A methionine on a helix of the target, a TIGR01244 family sulfur transferase, is our landmark for this site. Around it lie a glycine-containing loop, a threonine-rich stretch and the edge of a sheet.

The target sequence: MNIKKLSDDVSVSPQINIEDCTEILKMGFKSIICNRPDGECETQPSFSSINEQAHELGILTYYLPVISGAITEENKQEFEFALSKLPKPILAYCRTGTRSGILYSMVSANSEGERL

The starting 77-residue minibinder: SEQEERDRRRARRVMERMERFLDRTLSPEDARQVKRQVRRQHRKLLGLRFEDEEDEALLMDLFVLILREYLRRKARQ

Folding the sequences together gives this model.
């Protein structure tokens, strides 16, 4: 698993596979956010298949697709909502982790700018 | 690796372009404050892939958002 920790609460990664969910549990993650739209790549696992395995392990999931290259205001608002409701720590993934990482950074920039 | 170095160079280029923009448009004090936040976010994102112009554009969007939030807070004071 190639995971980048961005804060105590949020880490990001490239596309995960169904088989990764056991390792994700062992690492202590309580939730997974999927930022990759289904069907972006033919070989990509569907969100529903990841959700099924995560659910069996007690990991909550949230589907929040972000179109490549286009983070919207709705994406930021929905991500902020998910952060407020989902148990932490959270793993957010997309194709490479970059959309997820930038999206999180956008949502968190206000509060961090004041706490330095 | 060569890929990791390429990714770092792409992200650094975006950050440096933003910093030059800030120096040209803001007072020295304001530019310093915004640069501090831009550099902090750049450091947090080290290690991520920056494969193409889409990734660079998203990173620049983040830096512009940091500037807008700074100016919004300052205007409210």
């Amino acid at each position: 698993m190639n995971i980048k920790k961005l804060s105590d609460d949020v880490s990001v990664s490239p596309q995960i596979n169904i088989e990764d969910c056991t390792e994700i549990l062992k690492m202590g993650f309580k939730s997974i956010i999927c930022n990759r739209p289904d069907g972006e790549c033919e070989t990509q696992p569907s969100f529903s298949s990841i959700n099924e395995q995560a659910h069996e392990l007690g990991i909550l999931t949230y589907y929040l697709p972000v179109i490549s290259g286009a983070i919207t205001e709705e994406n930021k608002q929905e991500f902020e909502f998910a952060l407020s409701k989902l148990p932490k720590p959270i793993l957010a993934y997309c194709r490479t982790g970059t959309r997820s990482g930038i999206l999180y950074s956008m949502v968190s920039a206000n509060s961090e700018g004041e706490r330095l | 690796s060569e890929q990791e170095e390429r990714d770092r160079r792409r992200a650094r280029r975006v950050m440096e372009r933003m910093e030059r923009f800030l120096d040209r448009t803001l007072s020295p004090e304001d530019a310093r404050q915004v640069k501090r936040q831009v550099r902090r976010q750049h450091r947090k994102l080290l290690g991520l892939r920056f494969e193409d112009e889409e990734d660079e554009a998203l990173l620049m969007d983040l830096f512009v958002l940091i500037l807008r939030e700074y100016l919004r807070r300052k205007a409210r004071q």

Every structure here was computed, and every outcome was inferred from those models rather than measured.

At the start, the binder's second helix placed Gln41 by target Ser105 and Lys44 by target Glu112. Its following loop ran past target Lys4 and Thr98, and its third helix laid Leu62 and Leu65 on that methionine, Met106. All mutations below are the binder's.

## Design 1

L58D+L65F was predicted to be deleterious. Binder Leu58 had rested against target Gly69, Ile71 and Ile102; aspartate left Ile102 and hydrogen-bonded to Ser68 and the Gly69 backbone. Binder Phe65 kept target Met106 and added Lys76. Burying a charge may have cost more than the bonds repaid, and the start remained the working design.

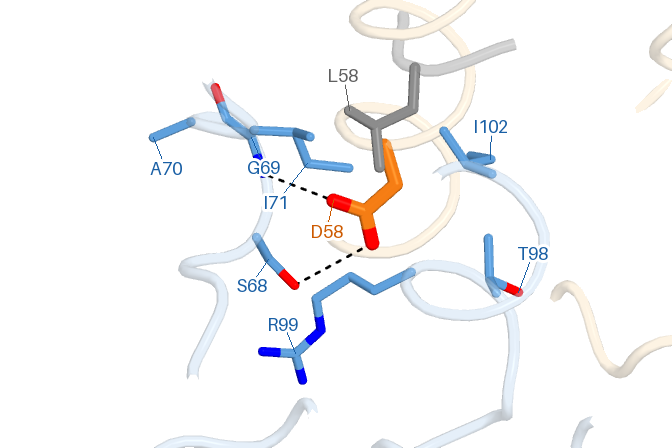
L58D near target Ser68, Gly69, Ile71 and Ile102, with the old side chain gray, the new one orange and target residues blue. Only one of the repeated predictions is pictured each time, with dashes for its possible hydrogen bonds; the text goes by what most predictions agree on, which may be fewer bonds.

## Design 2

With Q37V+K44L+L65F, the modelled interface improved. Binder position 44 traded its salt bridge with target Glu112 for packing against Leu6 and Tyr104, which plausibly suit a nonpolar partner. Binder Val37 found target Leu116, and the new phenylalanine spanned target Lys76 and Met106. The three shared the credit and entered the working design together.

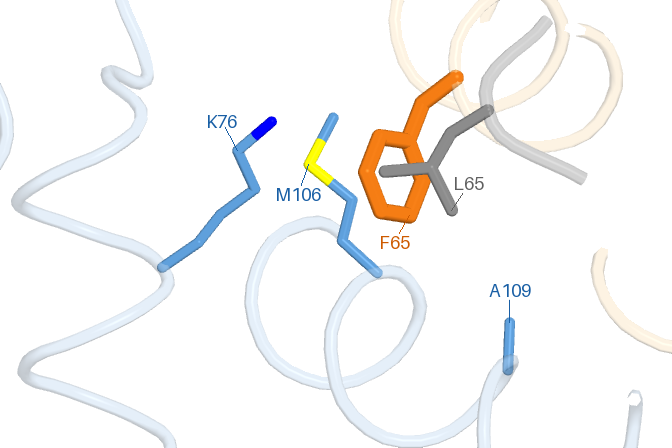
L65F beside target Lys76, Met106 and Ala109.

## Design 3

L58D alone made the modelled interface deteriorate. The aspartate again bonded to target Ser68 and the Gly69 backbone while giving up Ile102. Those bonds apparently did not offset lost packing and the cost of stripping water from a carboxylate, so leucine stayed.

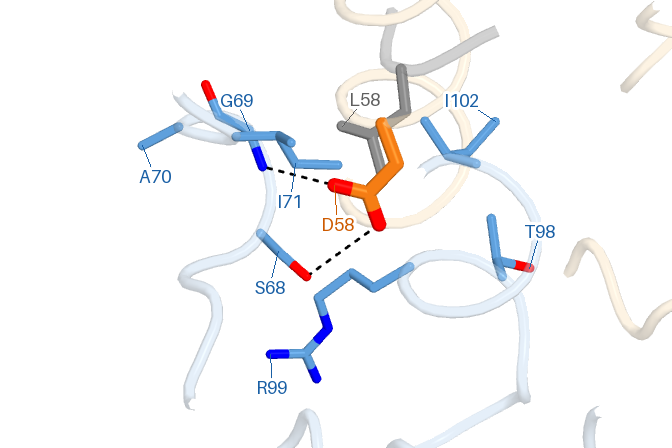
L58D among target Ser68, Gly69, Ile71 and Ile102.

## Design 4

D61F+E69N was predicted to be beneficial. Binder Asp61 had only grazed target Met106, whereas phenylalanine covered both it and Ile71. Binder Asn69 turned a faint contact with target Asn110 into a hydrogen bond. Either the nonpolar cover or the amide pairing could explain the gain, and both mutations were carried forward.

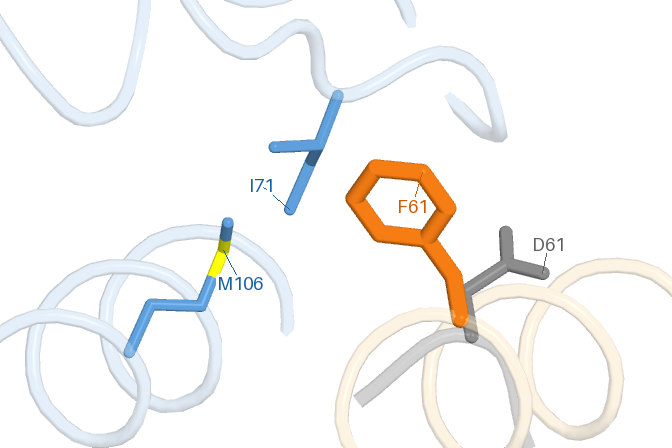
D61F next to target Ile71 and Met106.

## Design 5

The modelled interface deteriorated sharply with L44S+R73K. Serine was probably too small and polar to replace leucine against target Leu6 and Tyr104, while lysine lost the arginine's contact with target Gly113. Neither was kept.

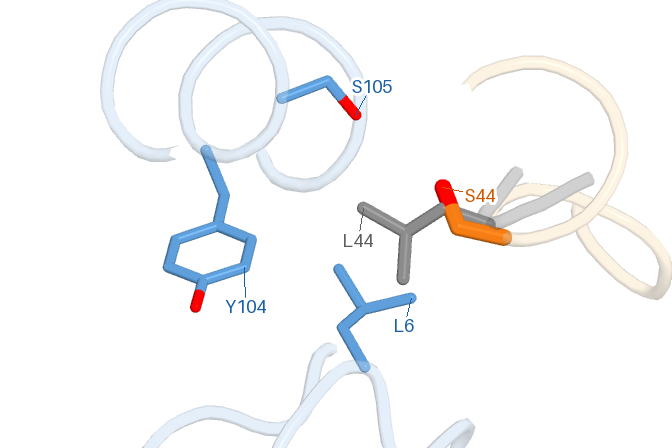
L44S facing target Leu6, Tyr104 and Ser105.

## Design 6

V37M was predicted to be neutral. Valine had touched target Ala109, and methionine found no lasting partner, suggesting that this contact mattered little. The working design retained valine.

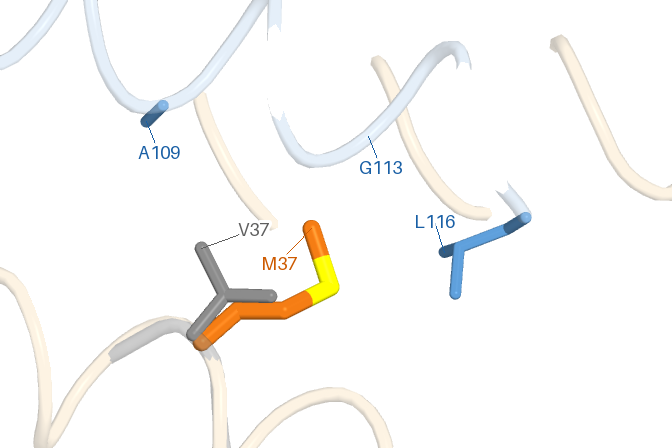
V37M near target Ala109, Gly113 and Leu116.

## Design 7

Q41H+L45Q+L48A was predicted to be strongly deleterious. Histidine preserved the contacts with target Ser105 and Ala109. Binder Gln45 put a hydrogen-bonding amide where leucine had lain against target Gly101 and Ser105, and binder Ala48 exchanged packing on target Lys4 for a backbone bond to Asn2. The new polar contacts seemingly could not replace two leucines, and the set was dropped.

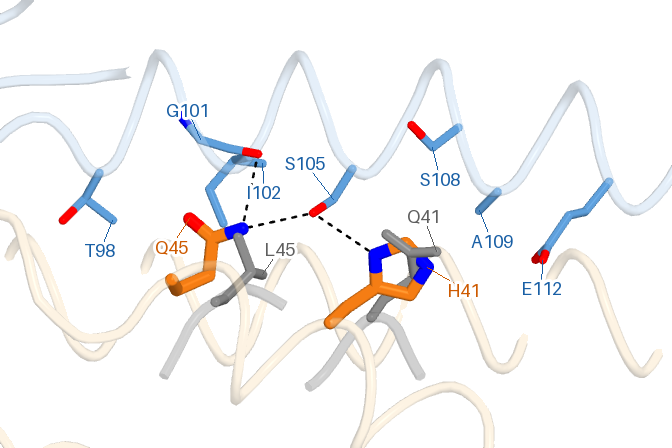
Q41H+L45Q along target Gly101, Ser105 and Ala109.

## Design 8

With E54Y+L59Q, the modelled interface deteriorated markedly. Tyrosine abandoned the glutamate's hydrogen bond to target Ser68 and lay against Thr98 and Ile102, while glutamine lost the leucine's light touch on target Ile102. The bulky ring may have disturbed how the helix sat. The working design stood.

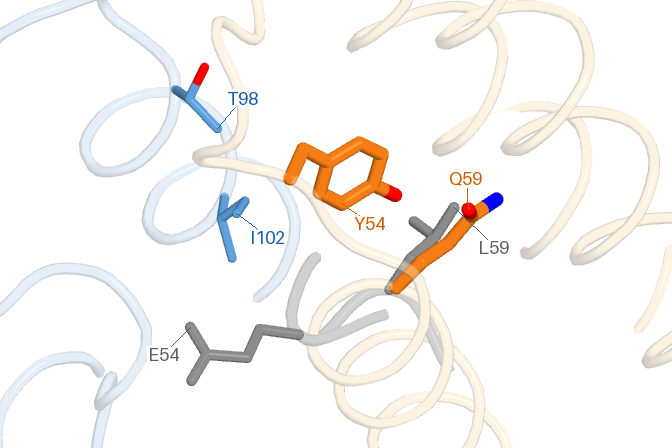
E54Y+L59Q near target Thr98 and Ile102, with the old binder laid onto the new pose.

## Design 9

F50Y+L58R+F65I was predicted to be highly deleterious and was discarded. The original side chains had contacted target Thr98, Gly69, Ile71, Lys76 and Met106. The mutant could not be placed reliably, so there were no new contacts to explain the result.

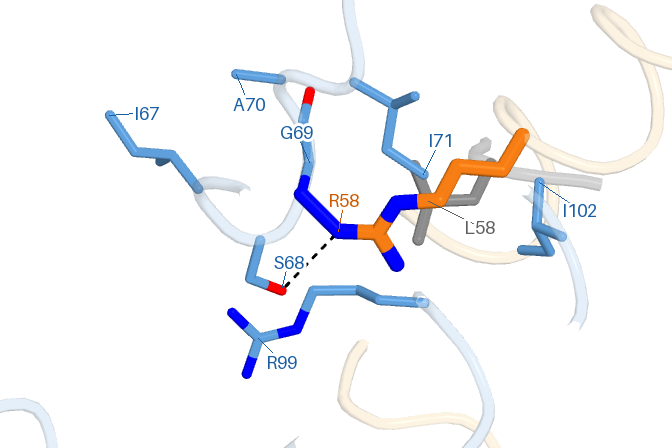
L58R near target Ser68, Gly69, Ile71 and Arg99.

## Design 10

The modelled interface deteriorated under L46E+L48S. Binder position 46 kept its backbone bond to target Lys4, but serine at 48 scarcely reached that lysine. Losing the leucine's packing there is a plausible cause, and both leucines stayed.

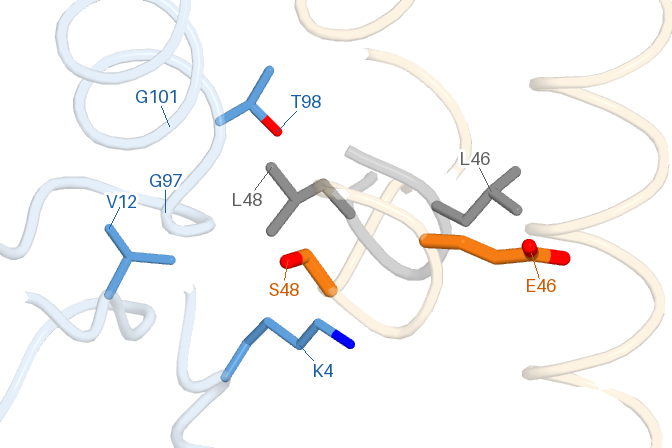
L46E+L48S around target Lys4 and Val12.

## Design 11

Q41E+F50A was predicted to be severely deleterious. Glutamate still bonded to target Ser105 but brought a negative charge close to Glu112, and alanine lost the ring's contact with target Thr98. Repulsion, lost packing or both may have been responsible, and the pair was set aside.

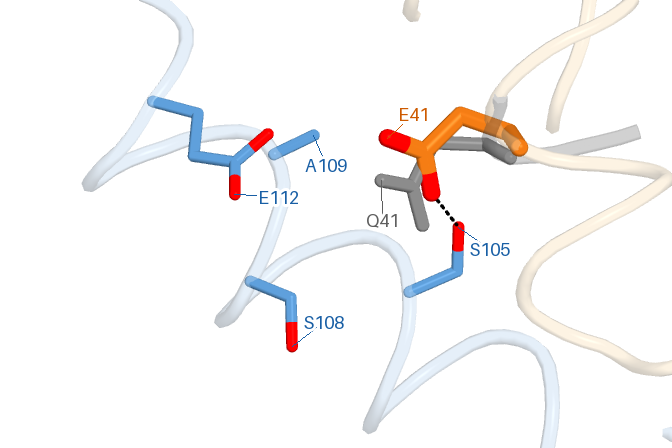
Q41E beside target Ser105, Ala109 and Glu112.

## Design 12

L44K+L58A+N69Q caused the modelled interface to deteriorate. Lysine recovered the salt bridge to target Glu112 at the expense of Leu6 and Tyr104, and alanine only brushed target Ile71 and Ile102. Since glutamine still bonded to target Asn110, reduced packing seemed the likelier cause. None was adopted.

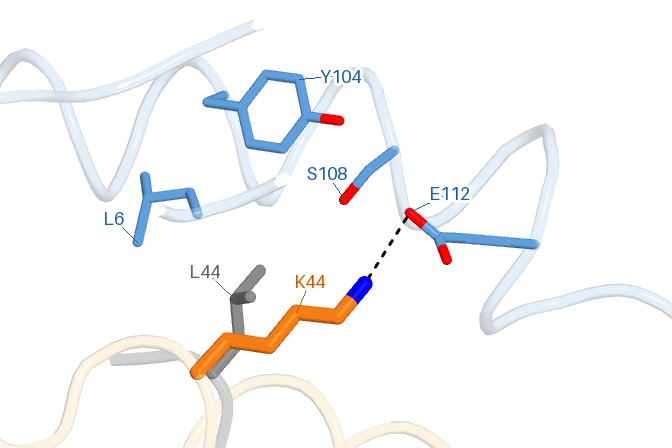
L44K among target Leu6, Tyr104 and Glu112.

## Design 13

R36Y+E54D left the modelled interface about level, and the working design did not change. Tyrosine gave up the arginine's salt bridge to target Glu112, but also removed a like charge near target Arg115, perhaps an even trade. Aspartate maintained the bond to target Ser68.

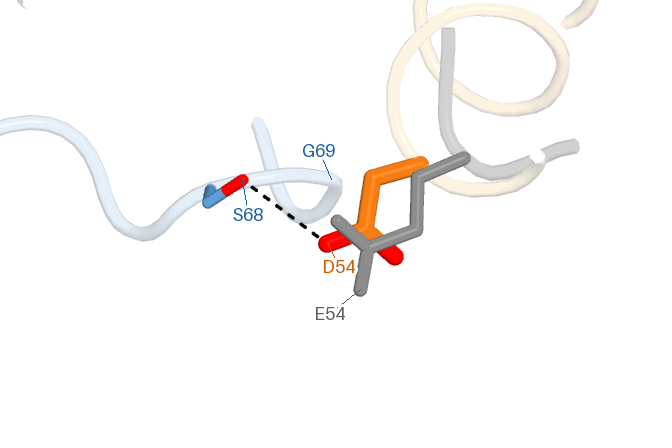
E54D by target Ser68 and Gly69.

## Design 14

L58D was predicted to be beneficial and joined the working design. Like leucine, the aspartate sat against target Gly69 and Ile71, but it also hydrogen-bonded to the backbone of Gly69, Ala70 and Ile71. A loop's backbone NH groups can cradle a carboxylate and replace the water it sheds.

The same mutation had been deleterious in design 3, and the backgrounds differed only by D61F+E69N. With that pair, binder Leu58 had already lost target Ile102, and binder Phe61 covered target Ile71. The leucine may thus have become dispensable, and the aspartate better seated.

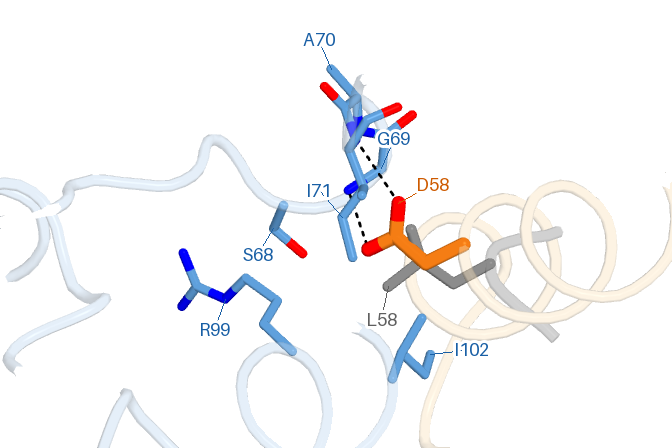
L58D at target Gly69, Ala70 and Ile71.

## Design 15

With L46Y+D58G+F61L, the modelled interface deteriorated. Tyrosine kept the backbone bond to target Lys4, but glycine forfeited the bonds to the target loop. Leucine only skimmed target Ile71 and Met106, where the ring had packed. Either loss could account for the decline, and the mutations were dropped.

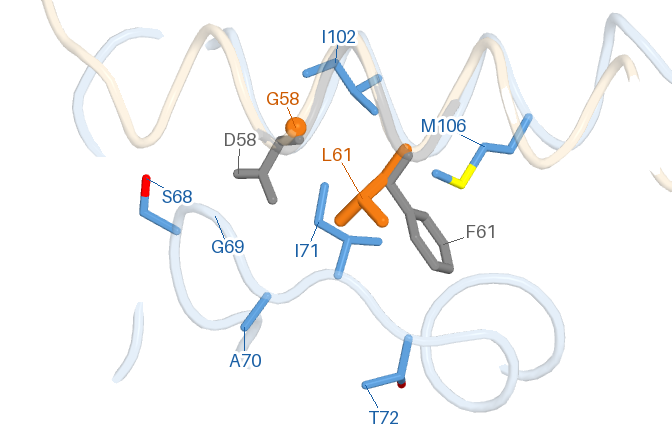
D58G+F61L near target Gly69, Ala70, Ile71 and Met106.

## Design 16

E54K was predicted to be neutral and was not retained. Lysine lost the hydrogen bond to target Ser68 yet still lay against Ser68 and Gly69, suggesting that neither the bond nor the negative charge was essential.

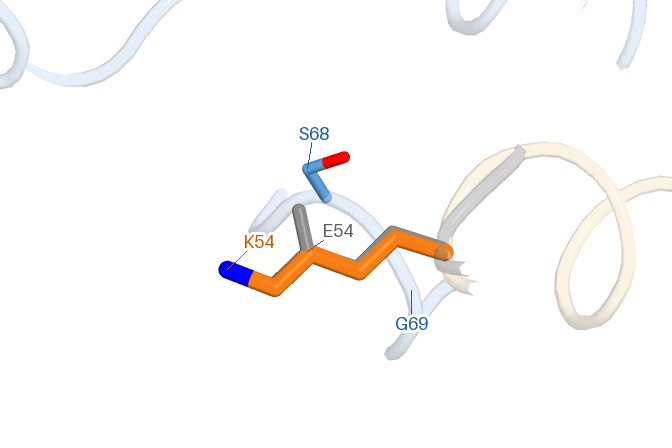
E54K alongside target Ser68 and Gly69.

## What the predictions favored

The best overall was design 14, carrying Q37V+K44L+L58D+D61F+L65F+E69N. Its modelled interface was confidently placed and greatly improved over the start.

Its sequence: SEQEERDRRRARRVMERMERFLDRTLSPEDARQVKRVVRRQHRLLLGLRFEDEEDEADLMFLFVFILRNYLRRKARQ

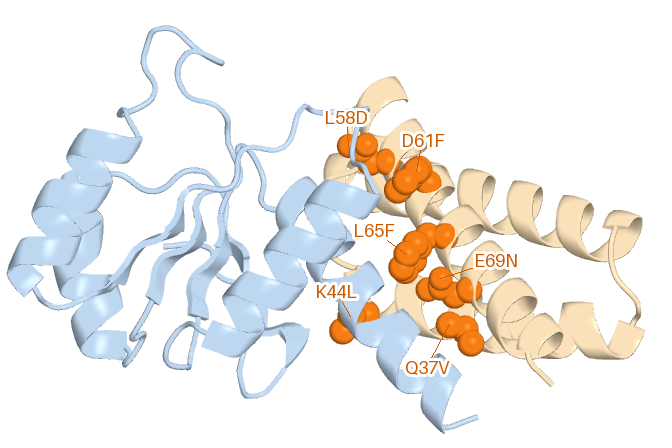
The final complex, with the target pale blue, the binder pale orange and side chains that differ from the start as orange spheres.

On the binder's second helix, the predictions favored leucine at 44 against target Leu6 and Tyr104, leucine at 45 over target Gly101, and an uncharged hydrogen-bonding residue at 41 for target Ser105. In the binder's loop, they favored large nonpolar side chains at 48 and 50, against target Lys4 and Thr98.

On the third helix, they favored aromatic rings at 61 and 65 around target Met106, and an amide at 69 for target Asn110. Aspartate at 58, facing the backbone of target Gly69 to Ile71, helped only once binder Phe61 and Asn69 were present.

Binder position 37 tolerated methionine, and 54 tolerated either charge. The models disfavored designs that made the packing residues small or polar, put an acid at binder 41 near target Glu112, or placed a bulky ring at binder 54. Most of these preferences came from mutations made together, so each position's share remains an inference.